Side-chain changes in an antibody Fv modelled against ribosomal protein uL11

Target, large ribosomal subunit protein uL11 from Aeropyrum pernix: MVKGSQVKPSTTELLLKAVSAKAPSGDPIHQKIGDLPFEKIVEIAIEKKPDLLAKTLKAAVKTILGSARSIGVTVDGKDPKEVTRQVDEGVYDAVLAKYEEKWEEAEG

Starting Fv: VH: EVQLVQSGAEVKKPGASVKVSCKASGYTFTNYFMHWVRQAPGQGLEWIGGIHPDYVQPYYRRKFQGRVTMTADTSTSTVYMELSSLRSEDTAVYYCARLLGYDEDDDEINDYWGQGTLVTVSS VL: DVQVTQSPSSLSASVGDRVTITCRSSQSLLLNNGINALSWYLHKPGKAPQLLIYDASTRASGVPDRFSGSGSGTDFTLTISSLQPEDFATYYCLQLKGQERTFGQGTKVEIK

The predicted pose of the binder on its target:
């Protein structure tokens, strides 16, 4: 097993730490391991900016939401797929605006 | 379209190791577990283990613990399964599979299976 | 470990017959959300296994409605209401509670 061999944690490792879980859910569809507020997803997206291909904060957040779904982490009590749809519809625009400067300043 | 393409058939002697590859395409590789399942001649299906490509610690069925190693290479979207200390009873078709996951396009639950890799262990 | 046992191990049937296969689990497969973590597969020689039923009773996309699953907890049933020529195969249940997965030993459905 290879754990802690990288200086920079993966997206999955950041999400696991955020929900205080030891490992991904082996059945993420039915067995959830924790819930995060949307702002935590934004913070992780900014931290991971150098490793992401996303050009905008909105695109980066959607990438992190996909990773959350894959390991059984919900966001604001909802399936990350629903949160992704809400991001596209502008529901989180006010929250995202608060972080836009921090996103632009992030290395990457 | 989702595709899983496995490496070709192998013939090995007892005591050797085999490493089977499974190259994934058509979906976000790091968002799905990859599983390995085998079937020996005349036997049923047997789950070996699974790995999340964005997490380095695989899940192994206990009977294979210590003989199996699963790894993932995200730069090539490829998972590997290595089985060591081969015995004749390890002769089987080995499948990689993306099991029981939501499709990215329509959120329906589907499986995708590789074509299978025959590993023959004989003296 | 969660163990699953199928019955029968094999059966002979004719086209048009109703076929029933059972799967019994050593532990309840009912999850806290009310879902049973059990799937059914069809497998033919030379082909990859095909998902038929997940969550004990939900048909996978493209699976004909002659296939149905039922049961909860420890006892589950796959029913083929009218067997077709393409249904002669080996059938497996798969439990997936937690992080481990266990197939039943299989039920071979043969032409009479």
């Amino acid at each position: 097993m290879v754990k802690g061999s990288q200086v920079k944690p993966s997206t999955t490792e950041l999400l696991l730490k955020a929900v205080s879980a030891k490992a991904p859910s082996g059945d993420p569809i039915h067995q959830k391991i924790g819930d995060l507020p949307f702002e935590k997803i934004v913070e992780i997206a900014i931290e991971k900016k150098p490793d992401l291909l996303a050009k905008t904060l909105k695109a980066a957040v959607k990438t992190i939401l996909g990773s959350a779904r894959s390991i059984g982490v919900t966001v604001d009590g909802k399936d990350p797929k629903e949160v992704t749809r809400q991001v596209d519809e502008g529901v989180y625009d006010a929250v995202l605006a608060k972080y836009e400067e921090k996103w632009e300043e992030a290395e990457g | 379209e989702v595709q899983l393409v496995q490496s070709g058939a192998e013939v090995k002697k007892p005591g050797a190791s085999v490493k089977v590859s499974c190259k994934a395409s058509g979906y976000t590789f790091t968002n799905y577990f990859m599983h390995w399942v085998r079937q020996a001649p005349g036997q049923g299906l047997e789950w070996i283990g699974g790995i999340h490509p964005d997490y380095v610690q695989p899940y192994y069925r206990r009977k294979f613990q210590g003989r199996v190693t699963m790894t993932a290479d995200t730069s090539t979207s490829t998972v590997y399964m290595e089985l060591s200390s081969l015995r004749s009873e390890d002769t089987a078709v080995y499948y990689c599979a993306r099991l029981l996951g939501y499709d990215e396009d329509d959120d329906e639950i589907n499986d995708y299976w590789g074509q299978g890799t025959l590993v023959t262990v004989s003296s | 470990d969660v163990q699953v046992t199928q019955s029968p191990s094999s059966l002979s049937a004719s086209v048009g017959d109703r076929v029933t296969i059972t799967c019994r689990s050593s532990q309840s497969l009912l999850l806290n959300n009310g879902i049973n973590a059990l799937s059914w597969y069809l497998h033919k020689p030379g082909k990859a296994p095909q998902l038929l039923i997940y969550d004990a009773s939900t048909r996978a996309s493209g699976v004909p409605d002659r296939f149905s699953g039922s049961g909860s907890g420890t006892d589950f049933t796959l029913t083929i209401s009218s067997l077709q020529p393409e249904d002669f195969a080996t059938y497996y249940c798969l439990q997936l509670k937690g992080q481990e997965r266990t197939f039943g030993q299989g039920t071979k459905v043969e032409i009479k």

The site centres on the target loop from K22 to Q31, flanked by helices bearing T12 and L16, and R69, S70 and K81. The heavy chain meets these helices and much of the loop, while the light chain reaches G26, H30 and Q31. Numbering is sequential along each chain, not by an antibody scheme. Binder residues are marked heavy-chain or light-chain, and unmarked residues belong to the target. All structures and outcomes come from comparing computer predictions, and none is measured.

Trial 1 combines heavy-chain F33W in CDR-H1 with heavy-chain Y55F in CDR-H2. The original phenylalanine lies against P24, S25, G26 and P28, while the tyrosine contacts T12, L16, A23 and P24 and hydrogen-bonds to the K22 backbone. The pair ranks better than the start and becomes the current lead. Both new rings keep their neighbours, the K22 bond disappears, and tryptophan adds a hydrogen bond to the S25 backbone. Its indole NH may explain the gain, although neither change is isolated.

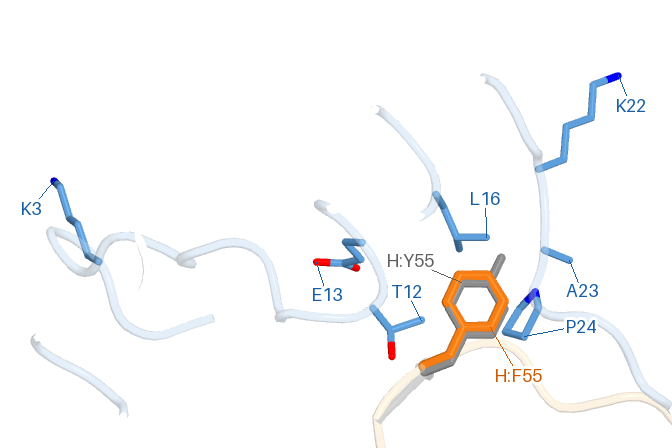
Heavy-chain Y55F near T12, L16 and K22 to P24, with the old side chain gray, the new one orange and target residues blue. Dashes in these pictures mark polar contacts in a single prediction; a bond that most other predictions lack is treated as absent in the text.

Trial 2 makes heavy-chain F55Y and Y102D. The phenylalanine covers T12, L16, A23 and P24, and the CDR-H3 tyrosine rests on I29 and R69. This variant is predicted to bind more weakly than the current lead. The K22 bond returns and the aspartate forms salt bridges with R69 and K81, but it sits near D79, and heavy-chain D107 loses its bridge to R69. Repulsion and competition among acids may outweigh the new pairings.

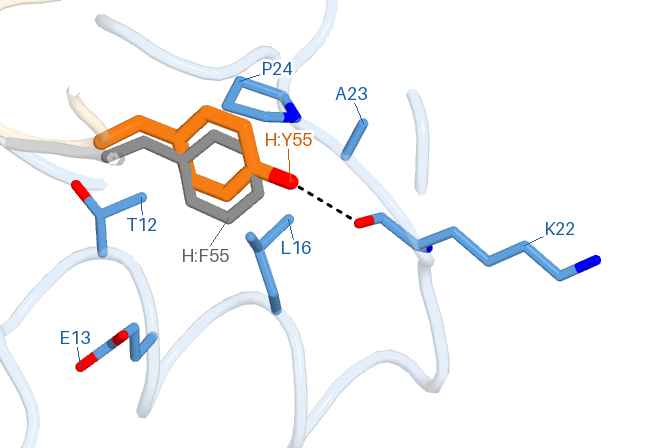
Heavy-chain F55Y beside target T12, L16, K22 and P24.

Trial 3 alters CDR-H3 with heavy-chain L100D and Y102W, where leucine grazes I29 and tyrosine contacts I29 and R69. The design comes out behind in the prediction. Tryptophan extends to P28, but the aspartate makes no salt bridge, and light-chain L31 leaves H30. An unpaired charge near the nonpolar I29 is one plausible cost.

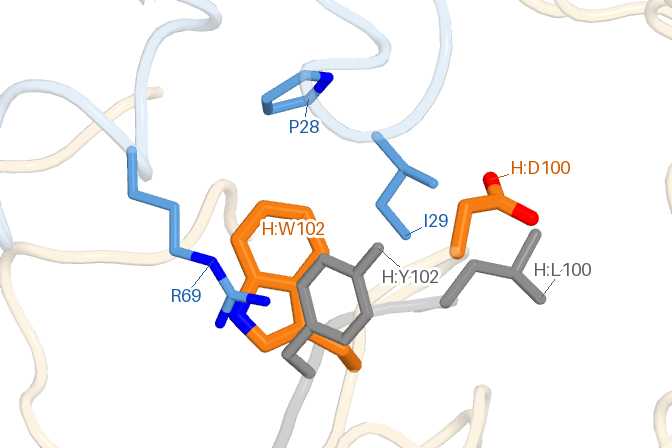
Heavy-chain L100D and Y102W with target P28, I29 and R69.

Trial 4 introduces heavy-chain D107Q, replacing a CDR-H3 aspartate that bridges to R69 and K81. The change is expected to reduce affinity. Glutamine still touches K81 but is neutral and cannot form salt bridges, suggesting that this basic patch prefers an acid here.

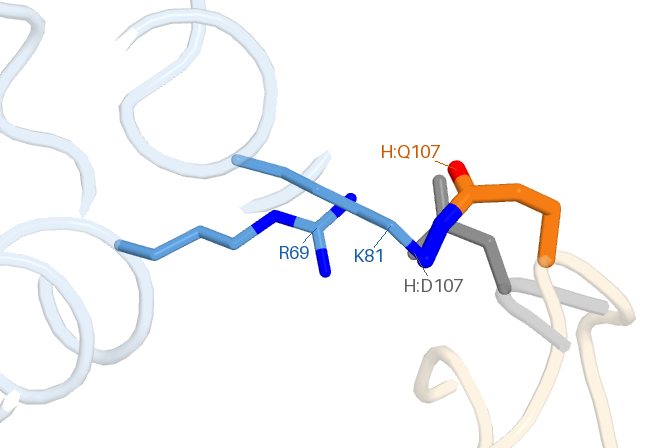
Heavy-chain D107Q with target R69 and K81.

In trial 5, heavy-chain W33Y replaces the tryptophan that spans P24, S25, G26 and P28 and bonds to the S25 backbone. The result is about level with the current lead, which stays. Tyrosine gives up P24 and P28 but keeps the S25 bond, so another aromatic ring with a hydrogen-bond donor appears sufficient.

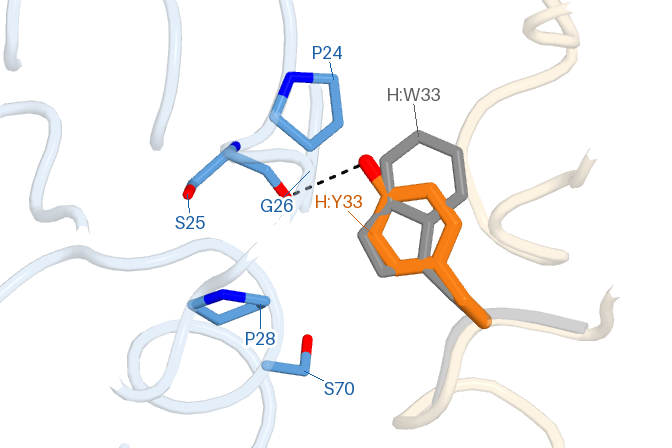
Heavy-chain W33Y against target P24, S25, G26 and P28.

Trial 6 makes light-chain I35V in CDR-L1, where isoleucine leans on H30. The variant is slightly superior by the score and becomes the current lead. Valine maintains the contact, and light-chain N33 gains a hydrogen bond to H30. The smaller side chain may leave room for that bond.

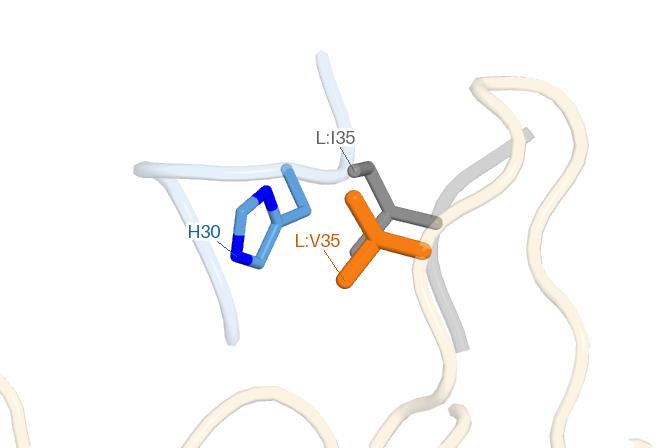
Light-chain I35V beside target H30.

Trial 7 pairs heavy-chain H52F with light-chain L96I. The CDR-H2 histidine contacts P24 and I71 and hydrogen-bonds to S70, while the CDR-L3 leucine only brushes D27 and Q31. The ranking is essentially unchanged, and neither change is kept. Phenylalanine touches T12, P24, S70 and I71 without the hydrogen bond, and CDR-L3 gains bonds to Q31 and the P24 backbone. Losses and gains may cancel.

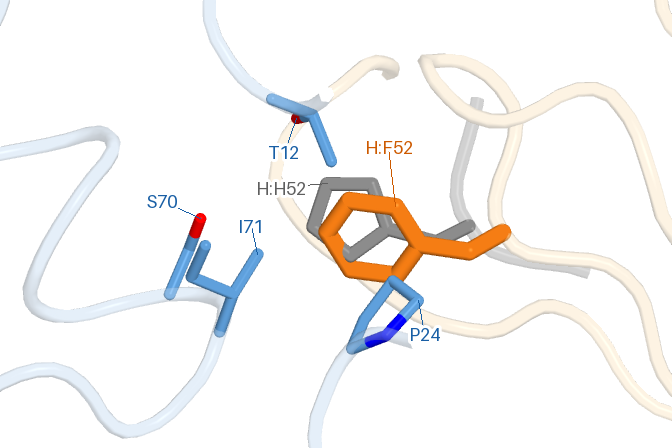
Heavy-chain H52F among target T12, P24, S70 and I71.

Trial 8 applies heavy-chain H52F alone, again replacing the partner of S70. It ranks slightly worse, plausibly because the S70 bond is lost, along with the bond from light-chain N33 to H30. Light-chain L96I may therefore have compensated a little in trial 7, but the same CDR-L3 bonds form here without it, so the contacts do not show how.

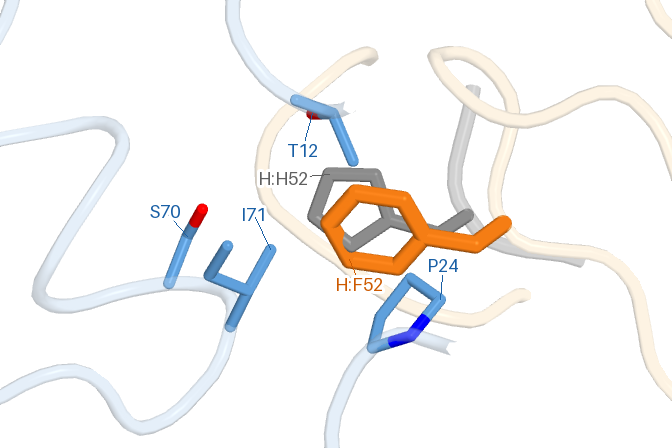
Heavy-chain H52F with target T12, P24, S70 and I71.

Trial 9 combines heavy-chain W33F and H52I, replacing the tryptophan over P24 to G26 and the histidine beside P24, S70 and I71. The design is predicted to bind far more weakly. Neither new side chain can hydrogen-bond, so the bonds to S25 and S70 vanish, and isoleucine reaches only P24. Heavy-chain D54 also loses its bond to S10, suggesting that the disturbance spreads along CDR-H2.

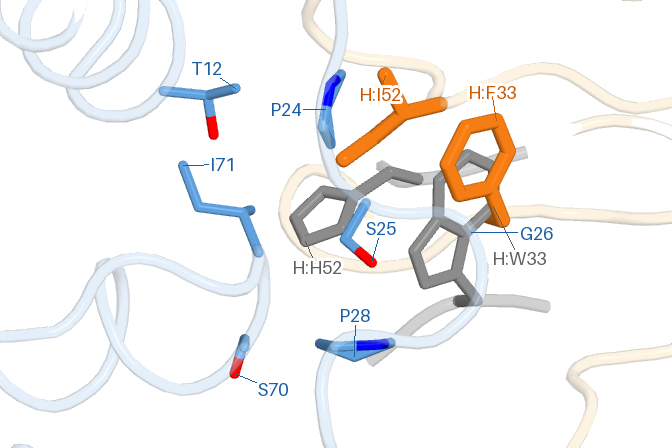
Heavy-chain W33F and H52I near target P24, S25, S70 and I71.

Trial 10 joins heavy-chain F55V to light-chain R101H. The phenylalanine contacts T12, L16, A23 and P24, and the CDR-L3 arginine bonds to the G26 backbone. The pair is far inferior by the score. Valine falls short of L16 and A23, and histidine scarcely meets G26. Shorter reach at either position could account for the drop.

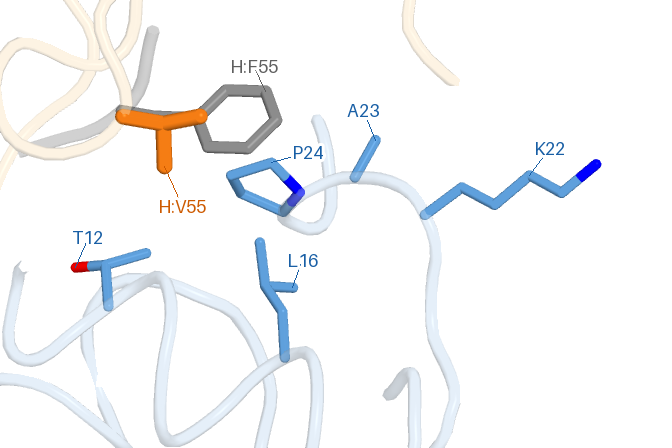
Heavy-chain F55V with target T12, L16, A23 and P24.

Trial 11 makes heavy-chain W33F and light-chain V35I, restoring the starting residues where tryptophan covers P24 to G26 and valine touches H30. It comes out far behind. Phenylalanine loses P24 and the S25 bond, and although isoleucine still meets H30, light-chain N33 no longer bonds to it. Since the light-chain exchange had only a slight effect in trial 6, losing tryptophan probably accounts for most of the decline.

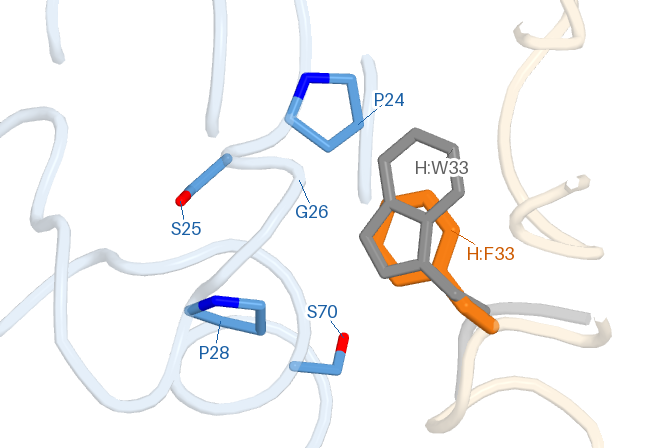
Heavy-chain W33F against target P24, S25, G26 and P28.

Trial 12 introduces heavy-chain D54E and F55Y. The aspartate bonds to S10 through its own backbone and to both the backbone and side chain of T12, which the phenylalanine also touches. These changes are expected to reduce affinity greatly. Glutamate preserves the hydrogen bonds and tyrosine regains K22, yet neither nestles against T12, and heavy-chain D107 loses K81. Close fit around T12 may matter more than the added bond.

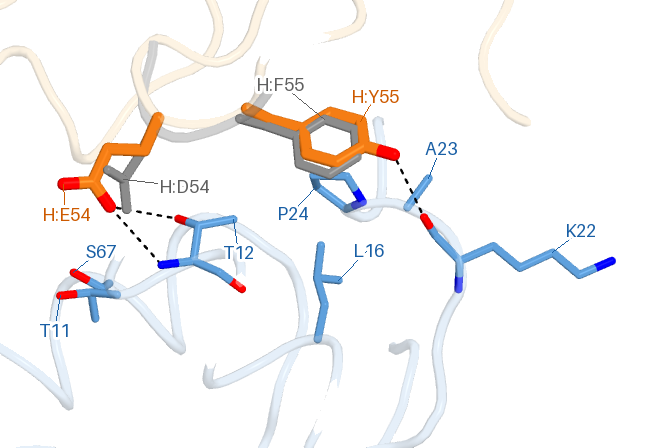
Heavy-chain D54E and F55Y near target T12, L16 and K22.

Trial 13 makes heavy-chain V56P and P58A in CDR-H2. The valine has marginal contact with E13, and the original proline has no stable target partner. The variant comes out slightly ahead and becomes the current lead. The new proline rests against E13, alanine stays off the interface, and light-chain Q99 gains a bond to the P24 backbone. Relocating the proline may favor a better-fitting loop shape, though the two contributions cannot be separated.

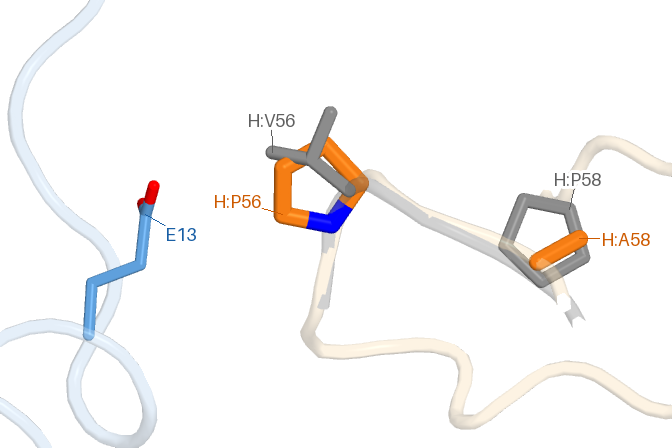
Heavy-chain V56P and P58A with target E13.

Trial 14 combines heavy-chain H52T and D54Y, replacing the residues that bond to S70 and to S10 and T12, respectively. It ranks far worse. The predicted placement on the target is too uncertain for new contacts to be assigned. A bulky ring may not fit where aspartate meets T12, but that is conjecture.

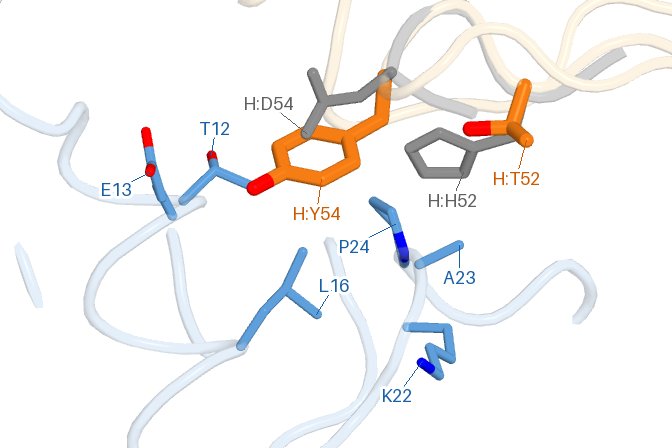
Heavy-chain H52T and D54Y near target T12, L16 and P24, with the old binder overlaid on the new pose.

Trial 15 makes heavy-chain W33T and H52L, where tryptophan lines P24 to G26 and histidine meets P24, S70 and I71. Predicted binding is much weaker. Threonine has no consistent contact and leucine retains only P24. As in trial 9, the likely cause is the combined loss of surface contact and the S25 and S70 bonds.

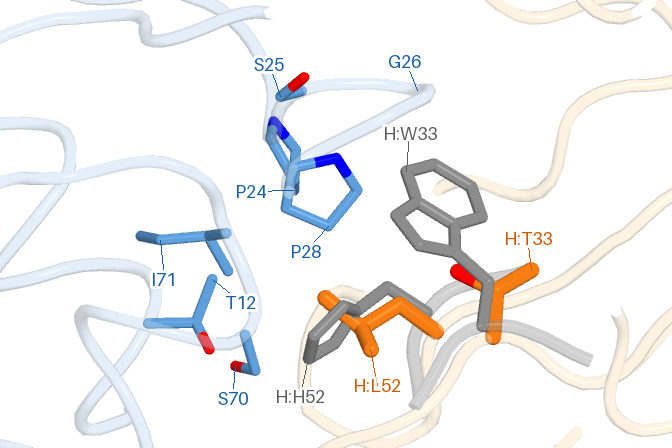
Heavy-chain W33T and H52L near target P24, S25, S70 and I71.

Trial 16 alters CDR-H1 with heavy-chain N31Y and W33N. The original asparagine touches S70, and the tryptophan covers P24 to G26. The design is inferior by the score. Tyrosine reaches G66, S67 and the T63 backbone, while the new asparagine keeps the S25 bond without covering the loop. That bond seems insufficient without a ring, although the tyrosine may also carry a cost.

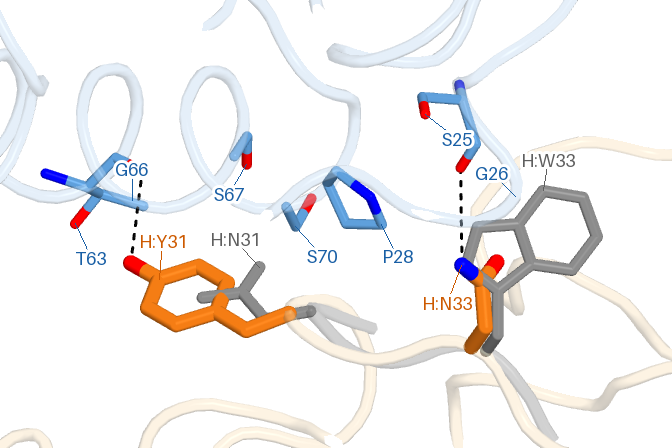
Heavy-chain N31Y and W33N with target S25, T63, G66 and S67.

Trial 17 pairs heavy-chain N31D, at the S70 contact, with light-chain L96I, at the fringe of D27 and Q31. It ranks worse. Aspartate keeps S70 and the isoleucine backbone bonds to Q31, but light-chain L31 and N33 lose their H30 contacts, and heavy-chain D107 approaches the like-charged D79. These indirect shifts may explain what the local contacts do not.

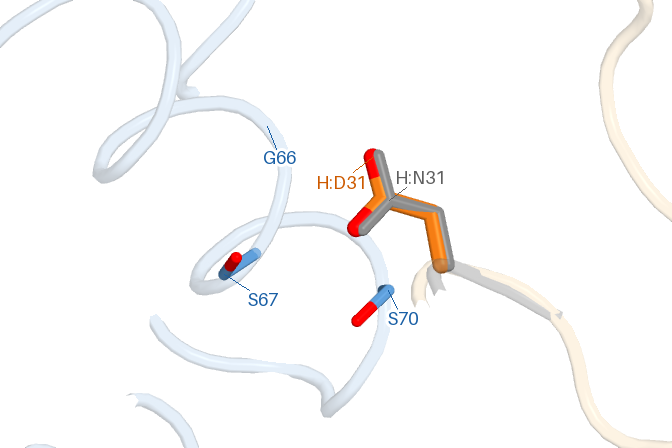
Heavy-chain N31D beside target G66, S67 and S70.

Trial 18 makes light-chain G98F and R101Y in CDR-L3. The glycine backbone bonds to Q31, and the arginine bonds to the G26 backbone. The prediction is roughly a tie, and the current lead stands. Phenylalanine finds no lasting contact and light-chain Q99 loses P24, but tyrosine preserves the G26 bond. Together with trial 10, this suggests that reaching G26 matters more than carrying a positive charge.

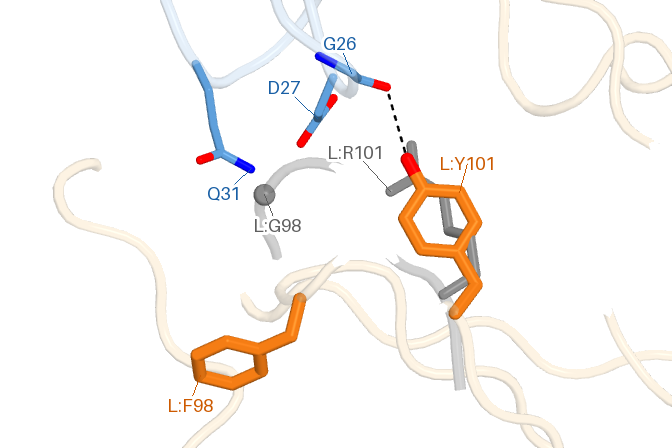
Light-chain G98F and R101Y with target G26, D27 and Q31.

The best design is that of trial 13, carrying heavy-chain F33W, Y55F, V56P and P58A and light-chain I35V. It ranks far better than the start, and its interface is predicted with confidence.

Final Fv: VH: EVQLVQSGAEVKKPGASVKVSCKASGYTFTNYWMHWVRQAPGQGLEWIGGIHPDFPQAYYRRKFQGRVTMTADTSTSTVYMELSSLRSEDTAVYYCARLLGYDEDDDEINDYWGQGTLVTVSS VL: DVQVTQSPSSLSASVGDRVTITCRSSQSLLLNNGVNALSWYLHKPGKAPQLLIYDASTRASGVPDRFSGSGSGTDFTLTISSLQPEDFATYYCLQLKGQERTFGQGTKVEIK

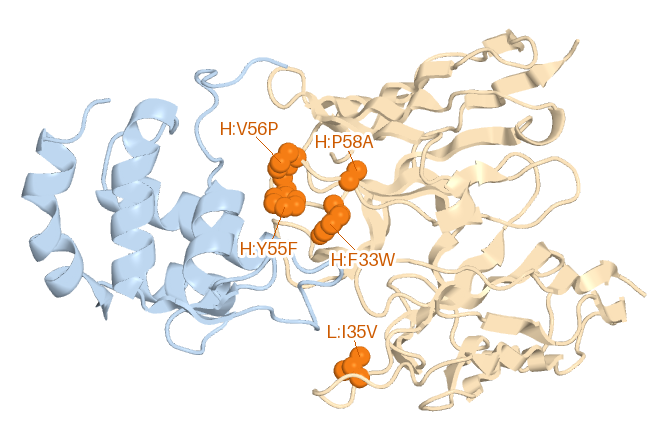
The final complex, with the target pale blue, the binder pale orange and side chains that differ from the start as orange spheres.

The predictions favor an interface carried by heavy-chain positions 33, 52, 54 and 55. Heavy-chain 33 does best with an aromatic hydrogen-bond donor, tryptophan or tyrosine, that covers the target loop and bonds to the S25 backbone. Heavy-chain H52 supplies a polar ring for S70, heavy-chain D54 a short acid at T12, and heavy-chain F55 a nonpolar ring large enough to reach L16 and A23. The last two preferences rest on paired changes and are less certain. Near R69 and K81, aspartate is favored over glutamine at heavy-chain 107. Smaller predicted gains come from light-chain V35 beside H30 and from heavy-chain P56 with A58, while light-chain 101 appears to suit a long donor that reaches G26.

The predictions disfavor designs that replace the central rings with small or aliphatic residues, enlarge heavy-chain 54, or add acids at heavy-chain 31, 100 or 102, although each of these was tried only in combination. New contacts at the edges generally do not make up for losing the close, hydrogen-bonded fit at T12, S25 and S70.